# A minibinder for 2-amino-4-hydroxy-6-hydroxymethyldihydropteridine diphosphokinase

Target, from Actinomycetes: MRAVISAGSNMEDSRAHLASVRAHFADVLVAASSLYATAPWGKTDQPDFLNQSLLIDAPLSPSQLLHQCQALEAAANRVRIERWGPRTLDVDIVDIEGFTSDDPVLTVPHPRAHLRAFVLAPWLELDPDATLGGERVADLLAGLDAEEREGVRRLED

Starting binder: MTPDEAFERFLSKLRWWAGNPEDALKYLFDYMESWFRKRGLDEILEELKEYRERAFEKFKGNLEDFEEAVEIMEKIVEKAEALQ

Predicted structure:
């Protein structure tokens, strides 16, 4: 099963949290994107979000992948202090090749993927020919409002 | 997973997937409408759609207005749990 995963963190050692996701998937990792940064909204007295997307090819069902993503989050997110505060680690399924679901617990492709530059930009880096719902990821990214496109920044490692 | 557990997990990721308070309000309603539609809770879904229109009519674009919508949504989730 080929899948695109988005991992993000803006608390504690964000780079270490992202590295833990790569380490978990190391044996099935096809590619990892650069790190990207996005400014938070709501409670803005917190660090930028760092995210990294992974392309994996794993012998997992969609439900098994979801459970692994949730387990990674649980291992990192010991206590939630504020609803809109910093996040230690979020791990989300962006897309699964050949699979779709409208189940709100396991929606694939992610219902917001086409709207967010922090998803589309790393995905395009991983696969220049990527499509989402029959549309090219490159075209989706180019069609976003300038504010959304410019709100994500690729970082040097 | 219970409706309350699903809702709290969704809220924990909302700031990650939404870009601003107005976008977050839209995503909140889109998610909850999908949830109630999937569960066949048609009466609650209609209540939610009516509230959505009013919520956007009075929305001033700040975090406080969004948080008020979340509080009302929590009550709607509680109603949905009581029906199961």
């Amino acid at each position: 099963m080929r899948a695109v995963i988005s991992a993000g963190s803006n608390m504690e050692d964000s780079r270490a949290h992202l590295a833990s996701v790569r380490a978990h998937f190391a044996d099935v990792l096809v590619a990892a994107s650069s790190l990207y940064a996005t400014a938070p909204w709501g409670k803005t007295d917190q660090p930028d979000f760092l995210n990294q997307s992974l392309l994996i090819d794993a012998p997992l069902s969609p439900s098994q992948l979801l459970h692994q993503c949730q387990a990674l989050e649980a291992a990192a997110n010991r206590v939630r202090i504020e609803r809109w505060g910093p996040r230690t680690l979020d791990v989300d399924i962006v897309d699964i090749e050949g699979f779709t679901s409208d189940d709100p617990v396991l929606t694939v492709p992610h219902p917001r993927a086409h709207l967010r530059a922090f998803v589309l930009a790393p995905w395009l880096e991983l696969d220049p020919d990527a499509t989402l719902g029959g549309e090219r990821v490159a075209d989706l990214l180019a069609g976003l409002d300038a504010e959304e496109r410019e709100g994500v920044r690729r970082l040097e490692d | 997973m219970t409706p309350d557990e699903a809702f709290e997990r969704f809220l924990s990721k909302l700031r990650w997937w939404a870009g601003n308070p107005e976008d977050a309000l839209k995503y909140l309603f889109d998610y909850m409408e999908s949830w109630f539609r999937k569960r066949g809770l048609d009466e609650i879904l209609e209540e939610l759609k009516e509230y959505r229109e009013r919520a956007f009519e009075k929305f001033k674009g700040n975090l406080e207005d969004f948080e008020e919508a979340v509080e009302i949504m929590e009550k709607i989730v509680e109603k949905a749990e009581a029906l199961q």

All structures were computed rather than measured, as was every judgement that a substitution raised, lowered or preserved binding.

## Contacts with the target's loops

Step 1 made Y27L in helix 2 of the binder, and predicted recognition of the target deteriorated sharply. Both tyrosine and leucine packed against the target's R112, so the contacts alone did not explain the drop. A purely hydrocarbon side chain may have been a poor neighbour for that charged loop residue. The starting design remained the template, the best design so far.

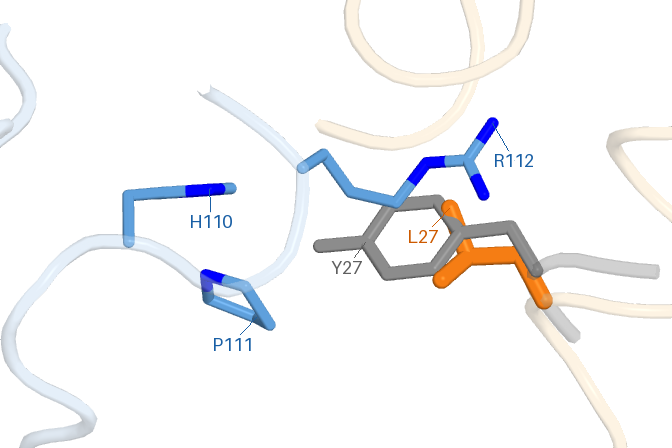
Y27L near target H110, P111 and R112, with the old side chain gray, the new one orange and target residues blue. Dashes in these pictures mark polar contacts in a single prediction; the text follows the consensus of the predictions, so the two can differ.

Step 2 tested E67Q in helix 4, and the computed verdict was neutral. Glutamate had hydrogen-bonded to the target's W84 and packed against it, whereas glutamine only packed. The hydrogen bond appeared dispensable, and the template was unchanged.

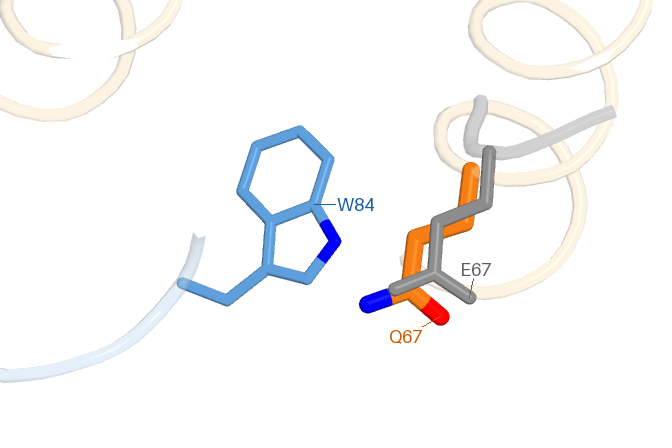
E67Q beside target W84.

With A24S in step 3, the binder was predicted to hold the target less firmly. This helix 2 position rested on the target's W41 in both versions, but the binder's W17 lost a backbone hydrogen bond to target R112. A methyl group probably suited the tryptophan ring, and the helix itself, better than a hydroxyl-bearing side chain. Alanine was retained.

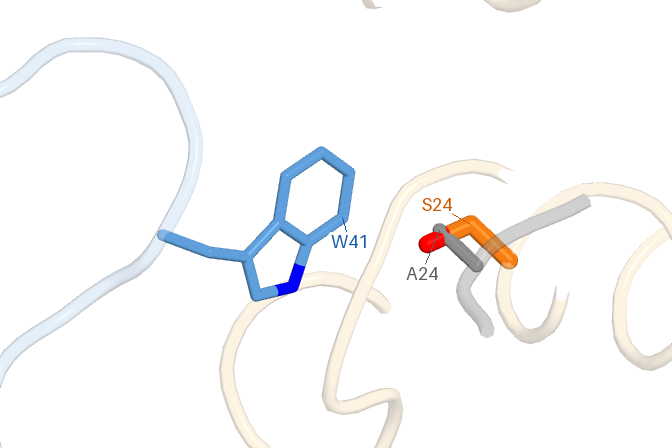
A24S beside target W41.

In step 4, the modelled binding of the E8Q variant paralleled that of the template. The helix 1 glutamate had formed a salt bridge with the target's R83, and glutamine made no lasting contact. The binder's E74 also paired with R83 in the template, which may have made E8 redundant. The substitution was not kept.

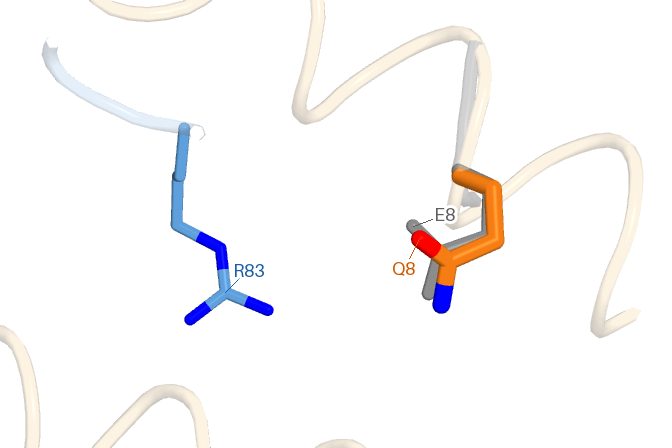
E8Q beside target R83.

Step 5 introduced A18R in the loop after helix 1, and the predicted complex weakened. Alanine's backbone had hydrogen-bonded to the target's W41 and R116. Arginine kept the bond to R116 but only packed against W41. The binder also shifted, and its R15 lost hold of W41. The long side chain seemed to crowd a closely fitted turn, so alanine stayed.

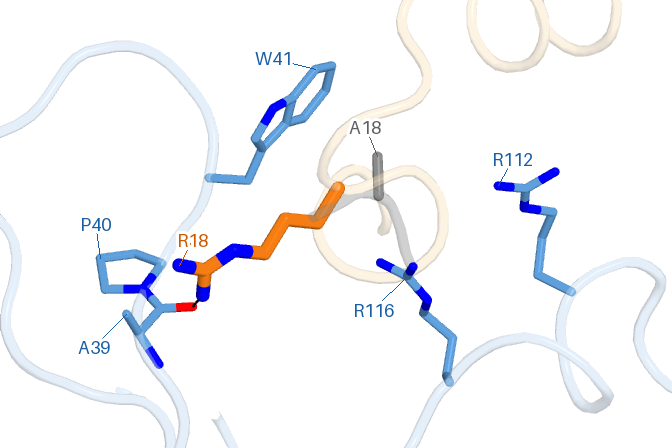
A18R among target A39, P40, W41, R112 and R116.

## Helix 4 and the N-terminus

Step 6 tried L63P, which left the binder predicted to stick just as before. Leucine had packed on the target's G42, while proline scarcely reached it. That even proline was tolerated suggested that little depended on this helix 4 side chain. The template kept leucine.

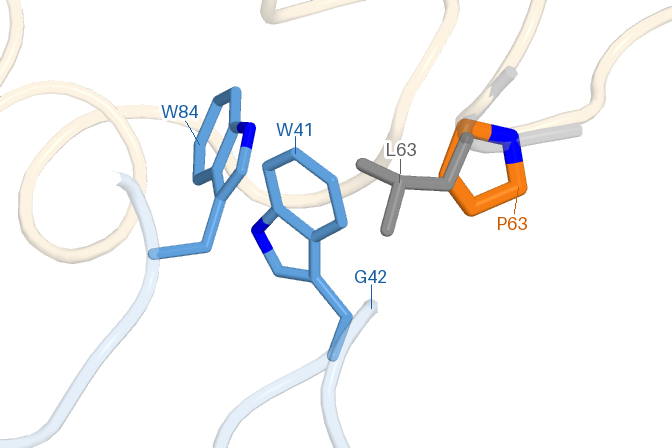
L63P near target W41, G42 and W84.

When M1V was made in step 7, predicted recognition continued unaltered. The terminal methionine had only grazed the target's Q70, and valine found no steady partner. There was apparently little to lose here, and methionine remained.

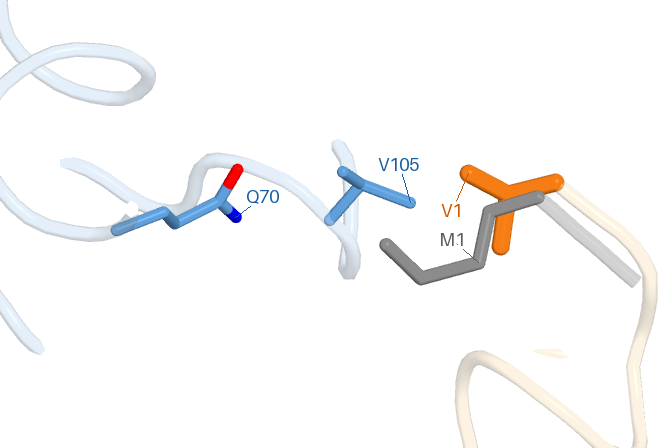
M1V near target Q70 and V105.

Step 8 examined E67R, which the computation judged inconsequential. Like glutamine before it, arginine packed on the target's W84 without glutamate's hydrogen bond. Negative, neutral and positive side chains had now fared alike, suggesting that packing by the side-chain stem was sufficient. E67 was retained.

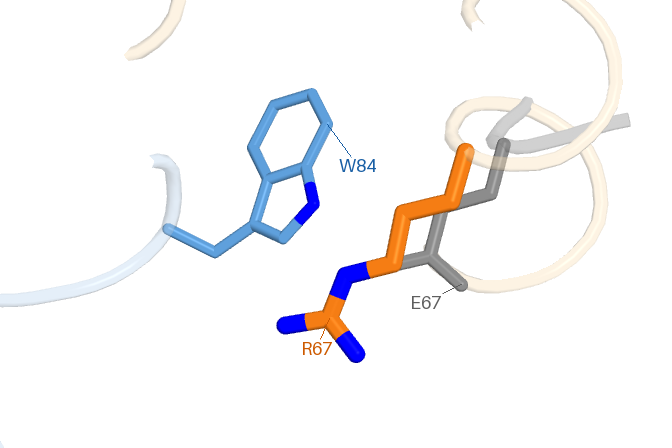
E67R beside target W84.

With L63Y in step 9, the modelled binder held the target just as firmly. Tyrosine reached the target's W41 as well as G42, and the binder's F66 also gained contact with W41. However, binder L14 left target W84, and binder W17 lost its backbone bond to target R112. Gains and losses may have cancelled, and the template was unchanged.

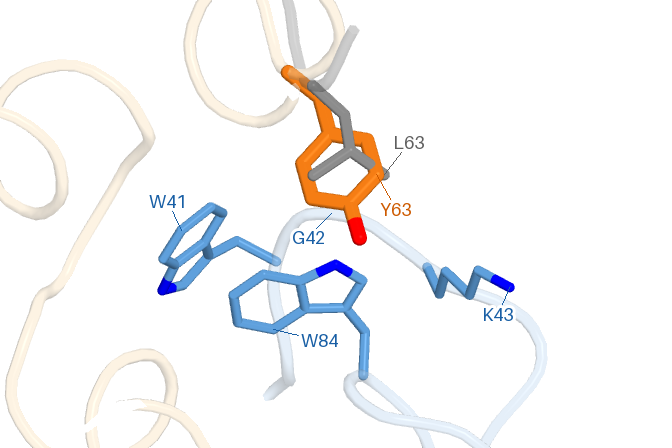
L63Y among target W41, G42, K43 and W84.

## Helix 1 and the target's acidic residues

In step 10, the W16R variant outperformed the template in predicted binding. Tryptophan had packed against the target's G8, F49, N51 and F118. Arginine preserved the packing on G8, F49 and F118, formed a salt bridge with D92 and hydrogen-bonded to S6 and N51, while its backbone bonded to R116.

This pocket combined aromatic walls with polar and acidic groups. Arginine probably served both, laying its stem against the walls and offering its guanidinium group to the oxygen atoms. The variant became the template.

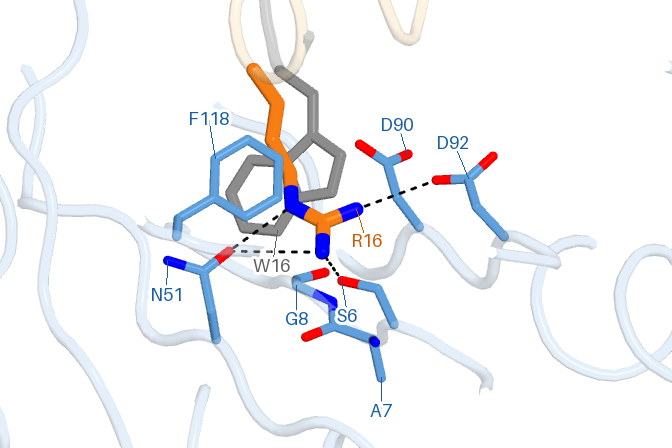
W16R among target S6, A7, G8, N51, D90, D92 and F118.

Step 11 made K13I, and the predicted complex weakened severely. Lysine had formed salt bridges with the target's E73 and D92 and a hydrogen bond to the backbone of V91. The variant could not be placed on the target reliably, so its contacts were unknown. Isoleucine could supply neither charge nor a side-chain hydrogen bond, which likely left the acidic patch unsatisfied. Lysine stayed.

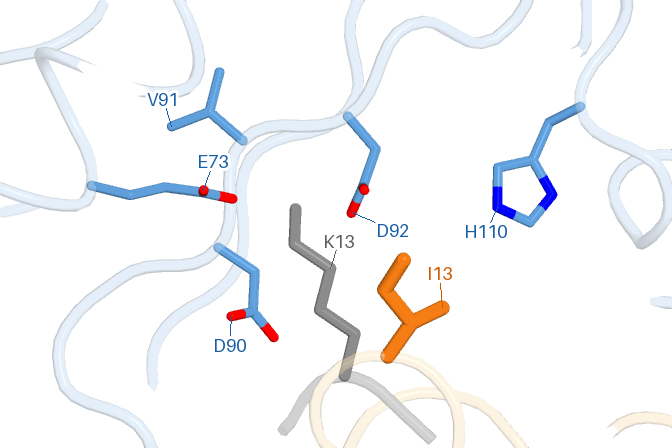
K13I, with the variant laid onto the earlier design's pose, near target E73, D90, V91, D92 and H110.

Step 12 brought R9Y, and the binder was expected to stick more tightly. Arginine had packed on the target's Q70 and formed a salt bridge with E73. Tyrosine instead hydrogen-bonded to E73 and packed against it, while binder R15 regained contact with target F49. A ring with a polar tip may have fitted this target helix better than a flexible charge. R9Y was carried forward.

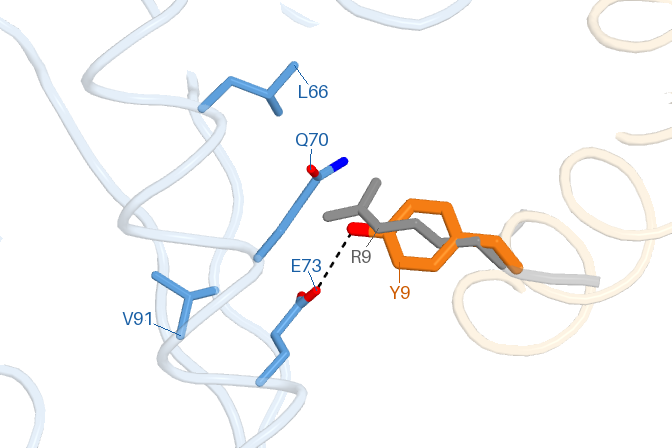
R9Y near target L66, Q70, E73 and V91.

When step 13 made the reversion R16W, predicted recognition deteriorated greatly. Tryptophan still packed in the pocket and even hydrogen-bonded to the target's D90. It lacked, however, arginine's salt bridges to D90 and D92 and its hydrogen bonds to S6 and N51. The binder's Y9 also parted from target E73. The result supported the inference that filling this pocket mattered less than matching its polar groups, and R16 was retained.

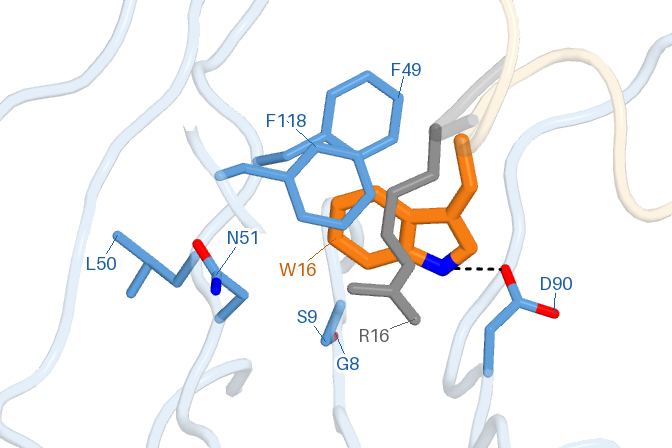
R16W among target G8, S9, F49, L50, N51, D90 and F118.

## Helix 2 and the end of helix 1

Step 14 assessed Y27Q, and the computed verdict was beneficial. In this template, tyrosine hydrogen-bonded to the target's H110 and packed on R112. Glutamine kept only the packing. Elsewhere, binder M1 and F10 settled against target V105, F10 also reached P104, and binder Y9 left target E73.

The smaller side chain may have let the binder reseat itself. Since leucine had fared poorly here in an earlier template, polarity probably mattered as well as size. The Q27 variant became the template.

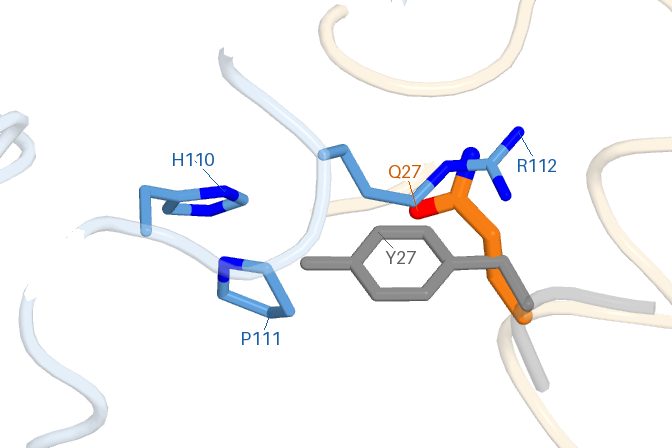
Y27Q near target H110, P111 and R112.

With Y31V in step 15, the binder was predicted to hold the target about as firmly. The helix 2 tyrosine had packed on the target's P111, whereas valine merely brushed P104. The ring seemed to contribute little, and the template stood.

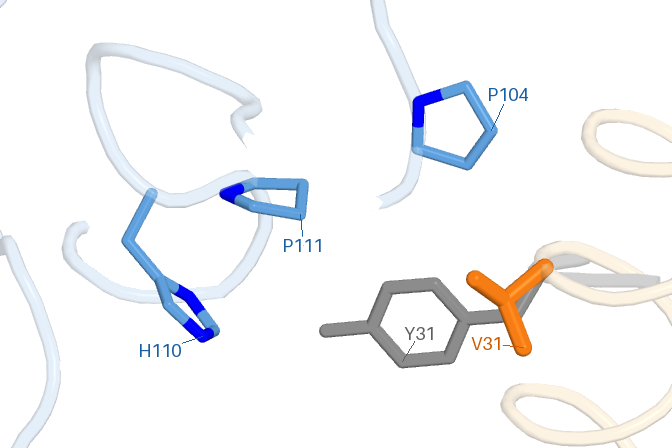
Y31V near target P104, H110 and P111.

Step 16 combined R15W, G19K, S34A and K38Y, and the variant's modelled binding surpassed the template's. In helix 1, arginine had packed on the target's R83, W84 and R87, placing its charge close to that of R87. Tryptophan removed this likely repulsion and packed across W41, G42, W84, G85 and R87, keeping the backbone hydrogen bond to W41.

In the binder's loop, K19 lay against target R116, which glycine had hardly touched. In helix 2, A34 packed on target P104 as serine had, and Y38 exchanged lysine's salt bridge with D102 for packing on D103 and P104. Broader packing plausibly helped, but no single substitution could be credited. All four entered the template.

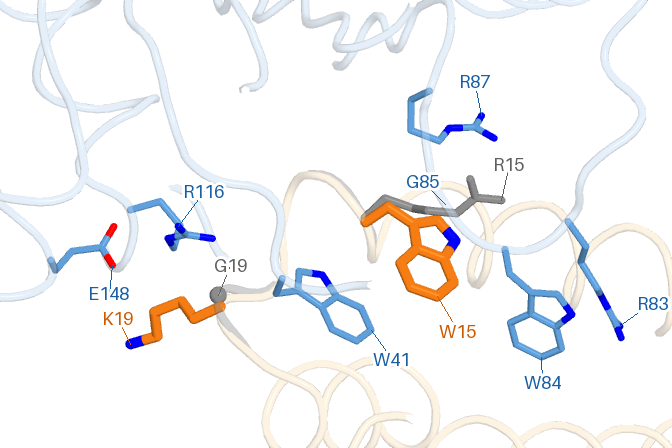
R15W and G19K near target W41, R83, W84, G85, R87, R116 and E148.

Step 17 made L14N in helix 1, and the predicted complex became much weaker. Leucine's backbone had hydrogen-bonded to the target's W41, while asparagine made no persistent contact. The binder's S12 also lost its backbone bond to target R87, and its K13 stopped packing on target D92. Asparagine is a poor helix former and may have unsettled the segment that presented these residues. Leucine was retained.

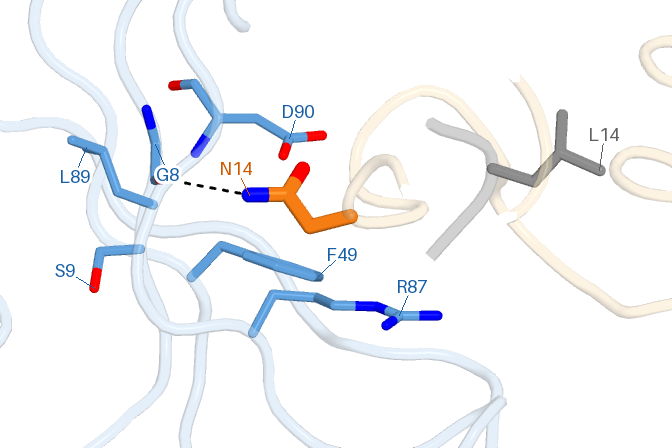
L14N, with the old binder laid onto the new pose, near target G8, S9, F49, R87, L89 and D90.

## The resulting complex

The best design was the template from step 16, carrying R9Y, R15W, W16R, G19K, Y27Q, S34A and K38Y. It had a confidently modelled interface and was predicted to bind far better than the starting design.

Final binder: MTPDEAFEYFLSKLWRWAKNPEDALKQLFDYMEAWFRYRGLDEILEELKEYRERAFEKFKGNLEDFEEAVEIMEKIVEKAEALQ

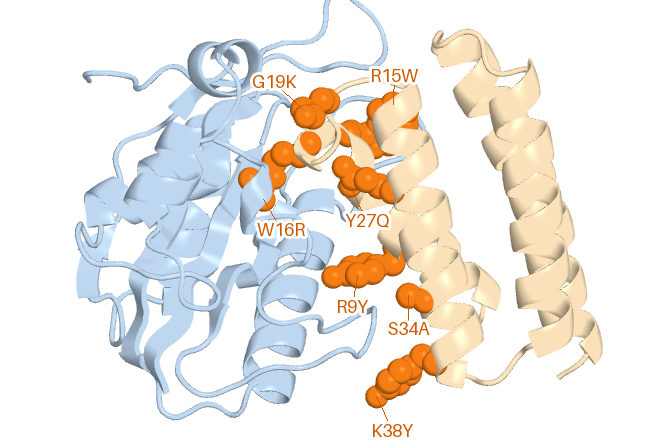
The whole final complex, with the target pale blue, the binder pale orange and side chains that differ from the start as orange spheres.

## What this target wants from a binder

The predictions favored an interface centred on binder positions 13 to 17. Lysine at 13 matched the target's E73, D90 and D92, and arginine at 16 reached D90, D92, S6 and N51 while packing on F49 and F118. Leucine at 14 probably supported the helix. Tryptophan at 15 covered the target's W41 and W84 loops, though it was tested only in combination. The binder's W17, never varied, packed against target H110, R112, F118 and V119.

Around this centre, the models favored alanine at binder positions 18 and 24 against the target's W41, tyrosine at 9 near Q70 and V105, and a modestly sized polar residue at 27 beside R112. Positions 1, 8, 31, 63 and 67 tolerated the substitutions tried, but gained nothing from them.

The predictions argued against hydrophobic replacements for the positive charges at 13 and 16, asparagine at 14, leucine at 27, and a long arginine at 18 or a polar serine at 24.